# Reshaping a minibinder against an ACT domain

The surface we are looking at is the exposed edge of a beta strand, together with a neighbouring helix and the hydrophobic side chains between them. It belongs to an ACT domain-containing protein from Xanthobacteraceae. Our 72-residue minibinder lays its own strand along that edge, covers the adjoining patch with its first helix, and also meets the target's C-terminal tail.

Here is the target: MAYRLRLEVHGVEAAIRALDLLHRLDVAMLELETARRDDGFLVHLSYEATGQDAARHIAVRIGQIVGVKTVELVPFPPRDDALPPAAAPTAALSARC

And here is the starting binder: NRASRNSNLVLRASFTAFRSDDKEDAREFQKAALPAFKKYLKKMANGELDLEEFQREMTEIVRIFRERRRRR

Co-folded model of the target and the binder:
Amino acid sequence: MAYRLRLEVHGVEAAIRALDLLHRLDVAMLELETARRDDGFLVHLSYEATGQDAARHIAVRIGQIVGVKTVELVPFPPRDDALPPAAAPTAALSARC
Amino acid sequence: NRASRNSNLVLRASFTAFRSDDKEDAREFQKAALPAFKKYLKKMANGELDLEEFQREMTEIVRIFRERRRRR
């Protein structure tokens, strides 16, 4: 099952700690988005978990990281990631002025 | 303007296109791609992000892993 977190962090170090935690837990990450905000960073992170309880446990662990302001498990509508083609990961960039 | 506006950018990576039935391949890709993504997050935070460099590095990692699949 795929799940998505919305994180607000004070600095990039907290975002990096969250990614490191998921990697140490052997969590398959699907999509990562990071945008600068006036008072920190907004991170959207999609990942696989065996169920909602497991996904919420991961969210709780991330919420305990120093520098994480908020963590929220958000609705994750199905995407076409159930059978991805052998295409490369994309670096998607959007500019805001 | 420069090639990038570091303070207003959204840095995004998708790993779903590499997801396969071979979990070892997916883990190895994540091991290679995640440090690169973290490096460019730090550059974004410092106002030093070069979007073309980020895109080239991510594309190179993907190319290497596509080559490994083909040789199977």

All structures and binding effects here are computed rather than measured, reflecting how a structure prediction model judges the interface. Each variant is made from the working design, the best one up to that point.

## 1. F15Y and A45D

We begin with F15Y and A45D, which together are predicted to be deleterious. In the loop after the binder's strand, Tyr15 keeps phenylalanine's contacts with target Met29, Leu30 and Leu32. In the first helix, Asp45 adds a salt bridge to target Arg36, but places a charge against target Val12 and Phe41, which may cost more than the bridge returns. We keep the starting design.

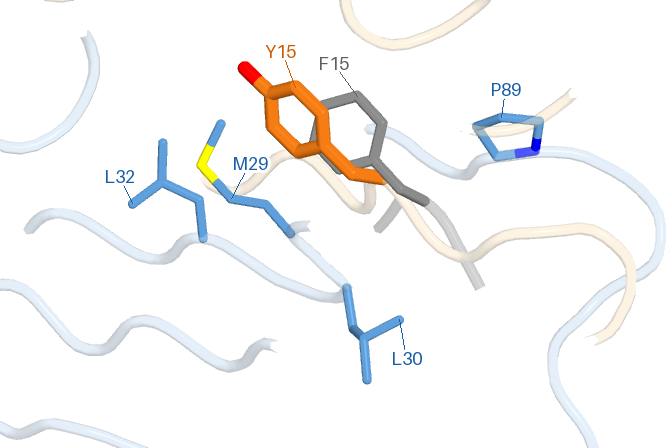
F15Y beside target Met29, Leu30 and Leu32, with the old side chain gray, the new one orange and target residues blue. The close-ups each come from a single predicted structure, whose polar contacts are dashed; the description keeps to bonds found in a majority of the models.

## 2. S14D and Q55R

With S14D and Q55R, the modelled interface improves. Binder strand position 14 gives up a backbone hydrogen bond to target Thr90, while Arg55 in the second helix just grazes target Ala91. The binder settles differently and sheds other tail contacts, so the contacts offer no clear reason for the gain. Both changes enter the working design.

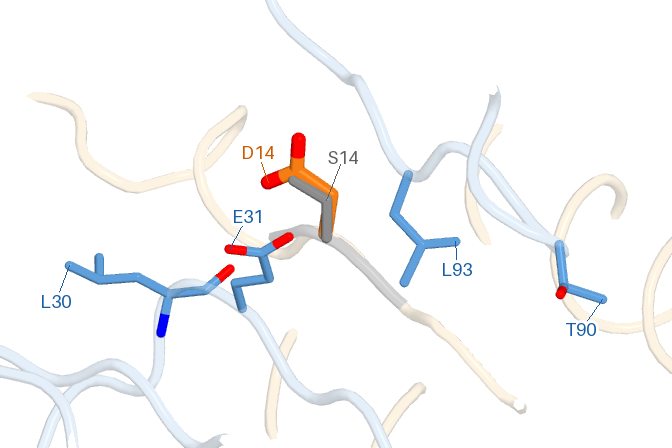
S14D with target Leu30, Glu31, Thr90 and Leu93.

## 3. T16R and R71A

Next come T16R and R71A, and the modelled interaction gets stronger. The binder's loop residue 16 stays against target Leu30, trading a backbone hydrogen bond there for a salt bridge to target Glu31. That charge pairing may help, although the binder also moves, and its position 71, off the interface, could contribute indirectly. We carry both forward.

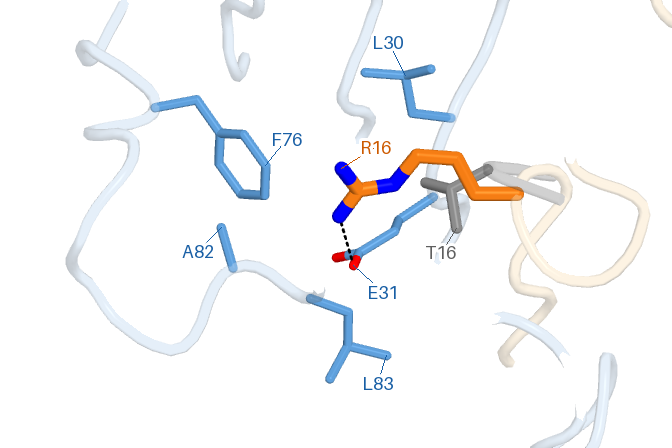
T16R near target Leu30 and Glu31.

## 4. R27Y and M44Q

When R27Y accompanies M44Q, the modelled interface deteriorates. Both sit in the binder's first helix. Tyr27 reduces a salt bridge with target Asp26 to a hydrogen bond, while Gln44 gains hydrogen bonds to target Thr34 and loses a backbone bond to target Arg36. The lost charge pair may outweigh the additions, and the variant is set aside.

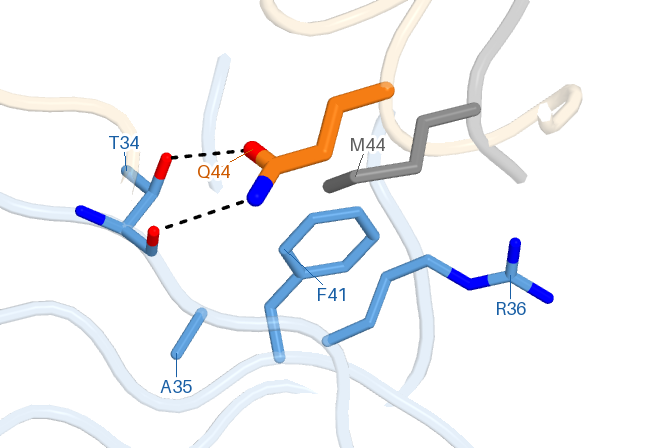
M44Q among target Thr34, Arg36 and Phe41.

## 5. M44Q and M58I

Pairing M44Q with M58I is predicted to be beneficial. Binder Gln44 hydrogen-bonds to the backbone and side chain of target Thr34 while still resting against target Phe41. Glutamine plausibly suits a strand edge because it has roughly methionine's reach, with a polar tip.

In the binder's second helix, position 58 lets go of target Leu93. As the binder repositions, its Ala13 and Leu41 close onto target Leu32, and its Arg16 loses the bridge to target Glu31. We cannot divide the credit, and both changes join the working design.

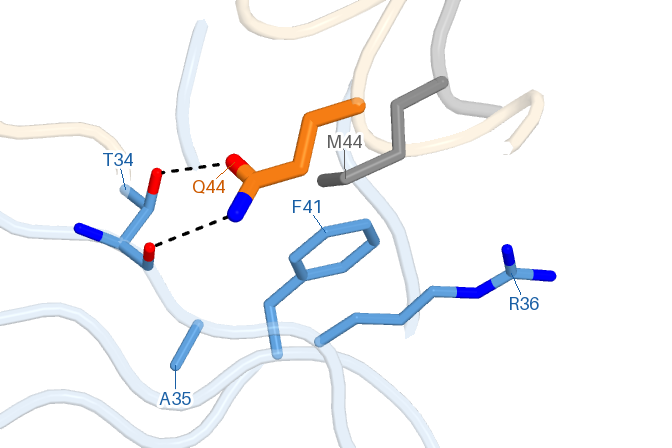
M44Q with target Thr34, Ala35, Arg36 and Phe41.

## 6. S7R and A13V

With S7R and A13V, the modelled interaction gets much weaker. Binder loop residue 7 only brushes target Arg36, before and after. On the binder's strand, Val13 keeps its backbone bond to target Leu32, but the binder moves and its Leu41 leaves that leucine. A branched side chain may be too bulky here. Neither change is kept.

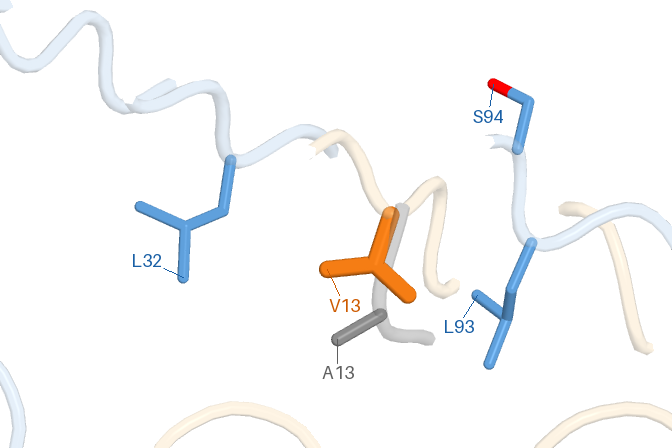
A13V beside target Leu32, Leu93 and Ser94.

## 7. A13V and R27Y

Combining A13V with R27Y is predicted to be strongly deleterious. Binder Val13 retains the backbone bond to target Leu32 but loses alanine's snug fit against it. Binder Tyr27 reaches the backbone of target Asp26, at the price of the salt bridge. Either loss could matter, and the working design stands.

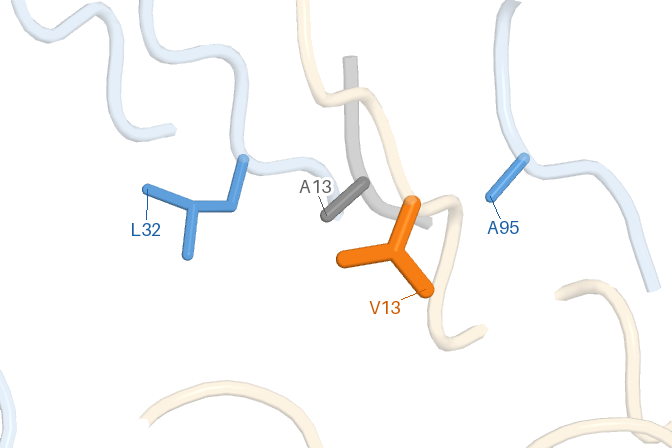
A13V with target Leu32 and Ala95.

## 8. R27Y and I61V

Now take R27Y with I61V: the modelled interface deteriorates sharply. Binder Tyr27 lies against target Asp26 and hydrogen-bonds to it, without pairing charges. Position 61 in the second helix has no lasting target contact, so any effect of its shorter side chain is presumably indirect. Binder Ala13 and Leu41 both lose their packing with target Leu32, and we discard the pair.

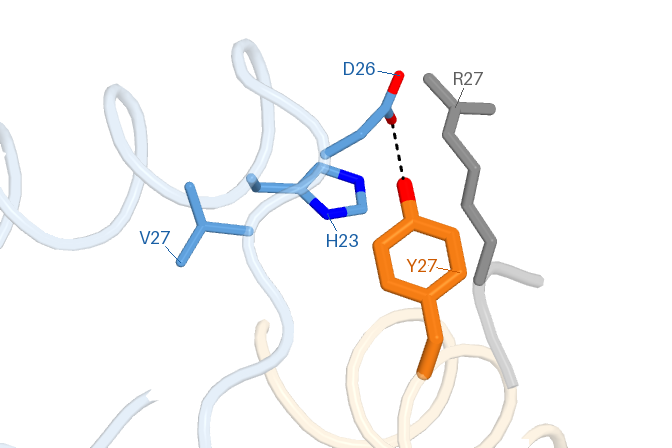
R27Y near target His23, Asp26 and Val27.

## 9. S7R and R27Y

Together, S7R and R27Y are predicted to be neutral. Binder Arg7 stays peripheral, while Tyr27 exchanges the salt bridge for a hydrogen bond to target Asp26 and a contact with target His23. So both changes can be tolerated, perhaps because the packing around target Leu32 survives here. With no gain, the working design stays as it is.

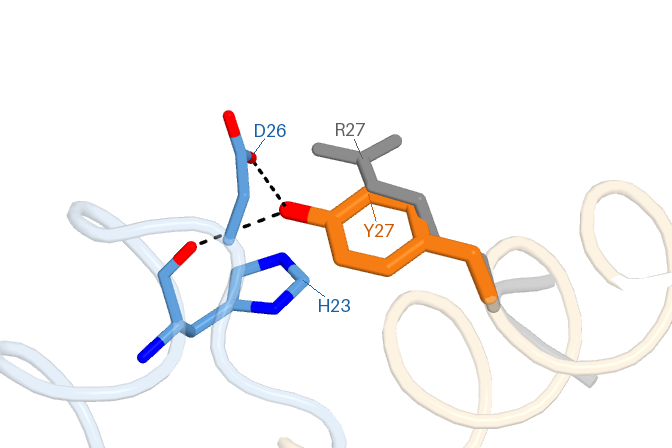
R27Y beside target His23 and Asp26.

## 10. S7R and L9A

S7R with L9A makes the modelled interaction far weaker. In the binder's opening loop, Arg7 now presses against target Arg36, bringing like charges together, while Ala9 makes only glancing contacts. Removing leucine may let the loop rearrange unfavorably, and packing with target Leu32 is lost as well. We keep neither.

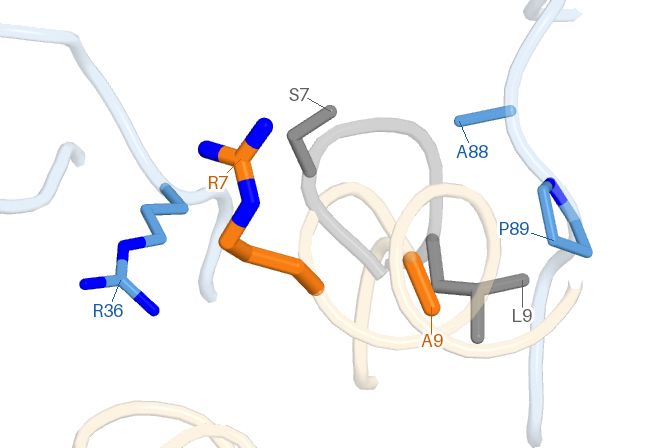
L9A and S7R with target Arg36, Ala88 and Pro89.

## 11. R27Y and G47L

For R27Y plus G47L, the prediction is strongly deleterious. Binder Tyr27 leans on target His23 and gives up the bridge to target Asp26, while binder Leu47 gains contact with target Arg36. Position 47 lies between the binder's helices, where glycine may permit a turn that leucine strains. The binder shifts, loosening around target Leu32, and the variant is dropped.

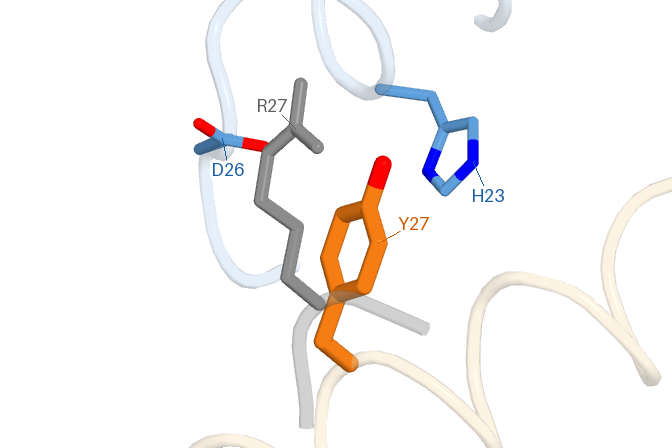
R27Y with target His23 and Asp26.

## 12. F18I and K31R

With F18I and K31R, the modelled interface deteriorates markedly. Binder loop residue Ile18 scarcely reaches target Ala95, and Arg31 in the first helix loses lysine's close contact with target His23. Binder Gln30 also loses its hydrogen bond to that histidine, suggesting that shape matters here even when charge is preserved. The working design is unchanged.

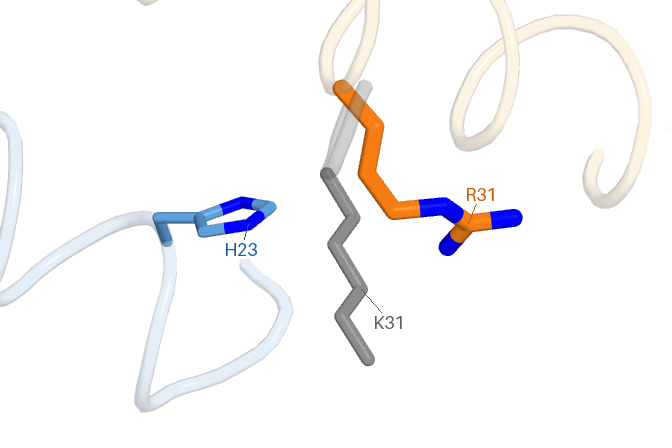
K31R next to target His23.

## 13. A13V and R55E

Under A13V and R55E, the modelled interaction gets weaker. Binder Val13 keeps only its backbone bond to target Leu32, and the charge reversal at binder position 55 removes a contact with target Leu93. Valine at 13 has now fared poorly with three different partners, which suggests a preference for alanine without isolating it. Neither change goes forward.

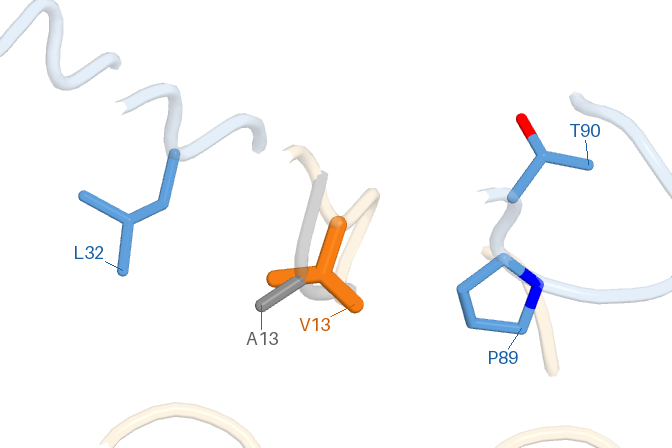
A13V with target Leu32, Pro89 and Thr90.

## 14. L34A and F54Y

The pair L34A and F54Y is predicted to be highly deleterious. In the binder's first helix, Leu34 covers target Leu19 and His23, and alanine reaches neither. In the second, Tyr54 loses phenylalanine's contact with target Leu93. Lost hydrophobic burial is a likely explanation, so we retain the original residues.

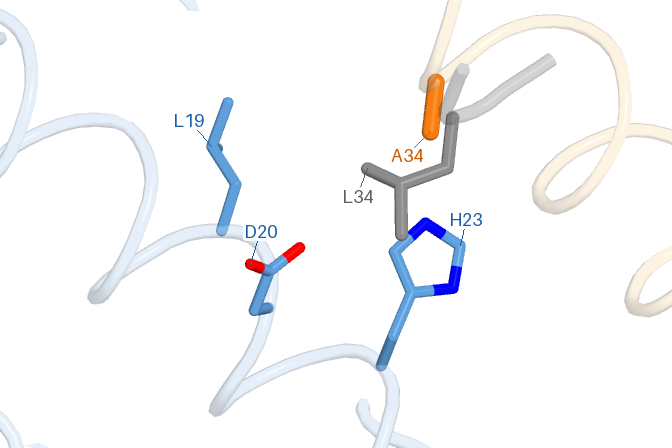
L34A opposite target Leu19, Asp20 and His23.

## 15. R5I and L41V

Introduce R5I and L41V, and the modelled interaction weakens greatly. Binder loop position 5 stays clear of the target either way. In the first helix, Leu41 spans target Leu32 and Thr34, whereas valine meets target Val12 instead as the binder moves. Leucine's extra reach seems to suit the target strand, and we leave this variant behind.

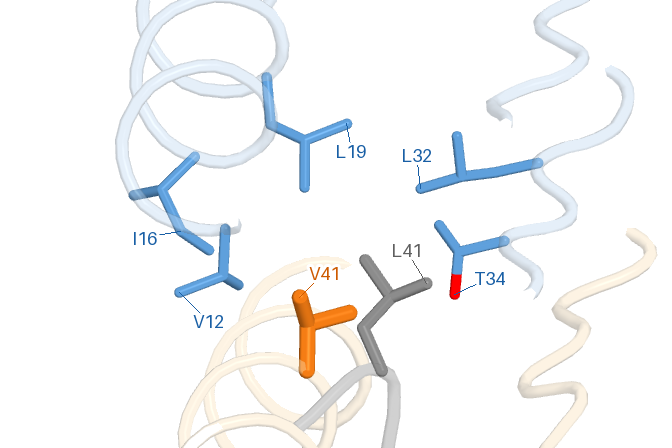
L41V among target Val12, Leu32 and Thr34.

## 16. L11M and R12E

With L11M and R12E on the binder's strand, the modelled interface deteriorates severely. Met11 loses the backbone hydrogen bond to target Thr34. Glu12 forfeits arginine's salt bridges to target Glu31 and Glu33, pairing with target Arg96 instead. An acid facing those glutamates probably disturbs the strand pairing. Neither change is adopted.

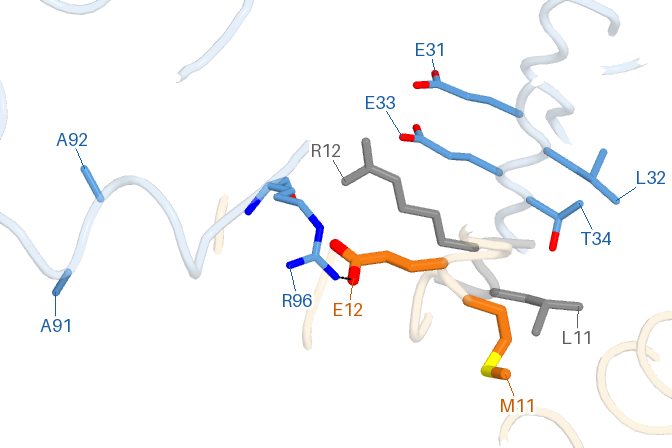
R12E and L11M with target Glu31, Glu33, Thr34 and Arg96.

## 17. N8G and V10I

N8G and V10I leave the modelled interaction about as strong as before. Binder Gly8 drops a loop contact with target Pro89, and Ile10 on the strand sits more loosely against target Glu33. Those contacts appear dispensable, but nothing is gained and we keep the working design.

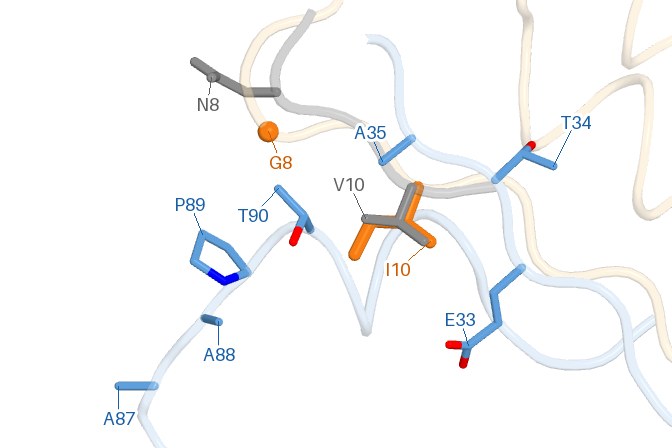
V10I and N8G near target Glu33, Thr34, Ala35 and Pro89.

## 18. R12M and R16E

R12M with R16E is predicted to be very deleterious. Binder Met12 lies against target Leu32 and Glu33, but cannot replace the salt bridges to target Glu31 and Glu33. Binder Glu16 gains a backbone bond to target Leu30, yet adds negative charge near this acidic strand. Poorer charge matching is a reasonable reading, and both arginines stay.

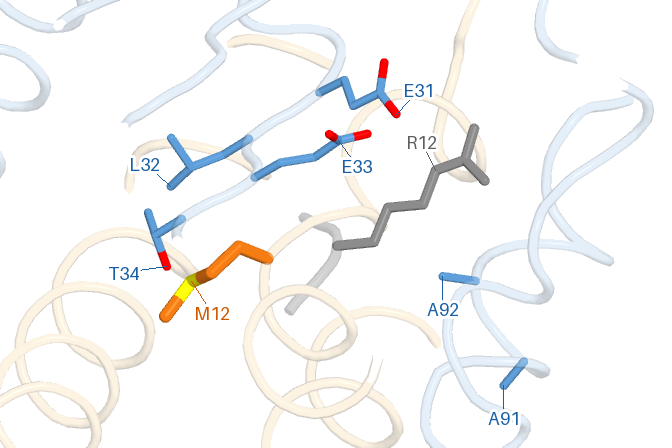
R12M beside target Glu31, Leu32 and Glu33.

## 19. N8R and Q44M

With N8R and Q44M, the modelled interaction becomes much weaker. Binder Met44 still touches target Thr34 and Phe41, but loses glutamine's hydrogen bonds to the threonine. Binder Arg8 meets target Arg96, and the repositioned binder gains tail contacts while losing packing with target Leu32. This fits a useful role for glutamine, though either change could be responsible. We take neither.

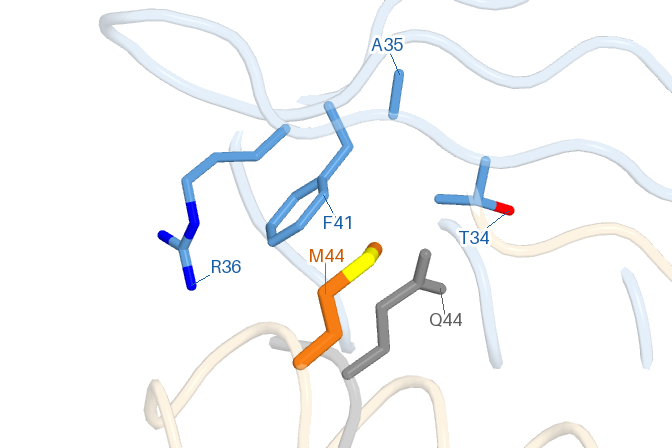
Q44M with target Thr34, Arg36 and Phe41.

## What this target wants

The best design overall is variant 5, carrying S14D, T16R, M44Q, Q55R, M58I and R71A. Its modelled interface is far better than the starting one and is predicted with confidence.

Here is its sequence: NRASRNSNLVLRADFRAFRSDDKEDAREFQKAALPAFKKYLKKQANGELDLEEFRREITEIVRIFRERRRAR

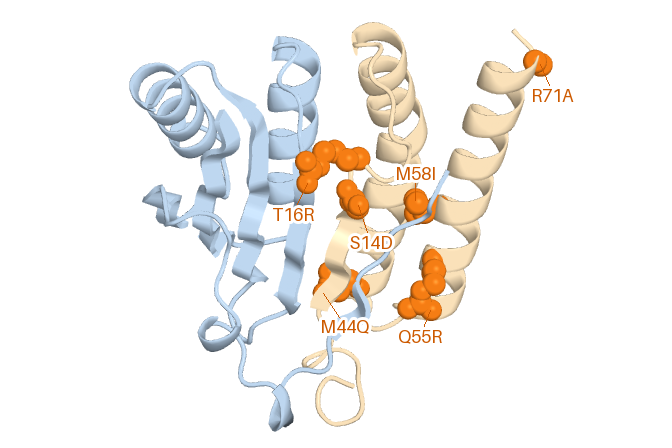
The final complex, with the target pale blue, the binder pale orange and side chains that differ from the start as orange spheres.

Because the changes come in pairs, preferences at single positions remain inferences. The predictions favor a binder whose Leu11, Ala13 and Phe15 make backbone hydrogen bonds to target Thr34, Leu32 and Leu30. They favor a small side chain at binder position 13, and arginine at 12 to meet target Glu31 and Glu33.

Along the binder's first helix, they favor leucine at 34 over target Leu19 and His23, leucine at 41 over target Leu32 and Thr34, and glutamine at 44 to bond with that threonine. Around this core, binder Gln30 and Lys31 engage target His23, and binder Lys38 and Arg27 pair with target Asp20 and Asp26. Arginine is the safer choice at 27, since tyrosine is tolerated in only one pairing.

The predictions argue against shortening those leucines, enlarging binder Ala13, or placing acids opposite the target's glutamates or against its Val12 and Phe41. Extra contacts with the target's tail bring no dependable predicted gain, whereas lost packing around target Leu32 recurs in the poorest variants, making that the patch to protect.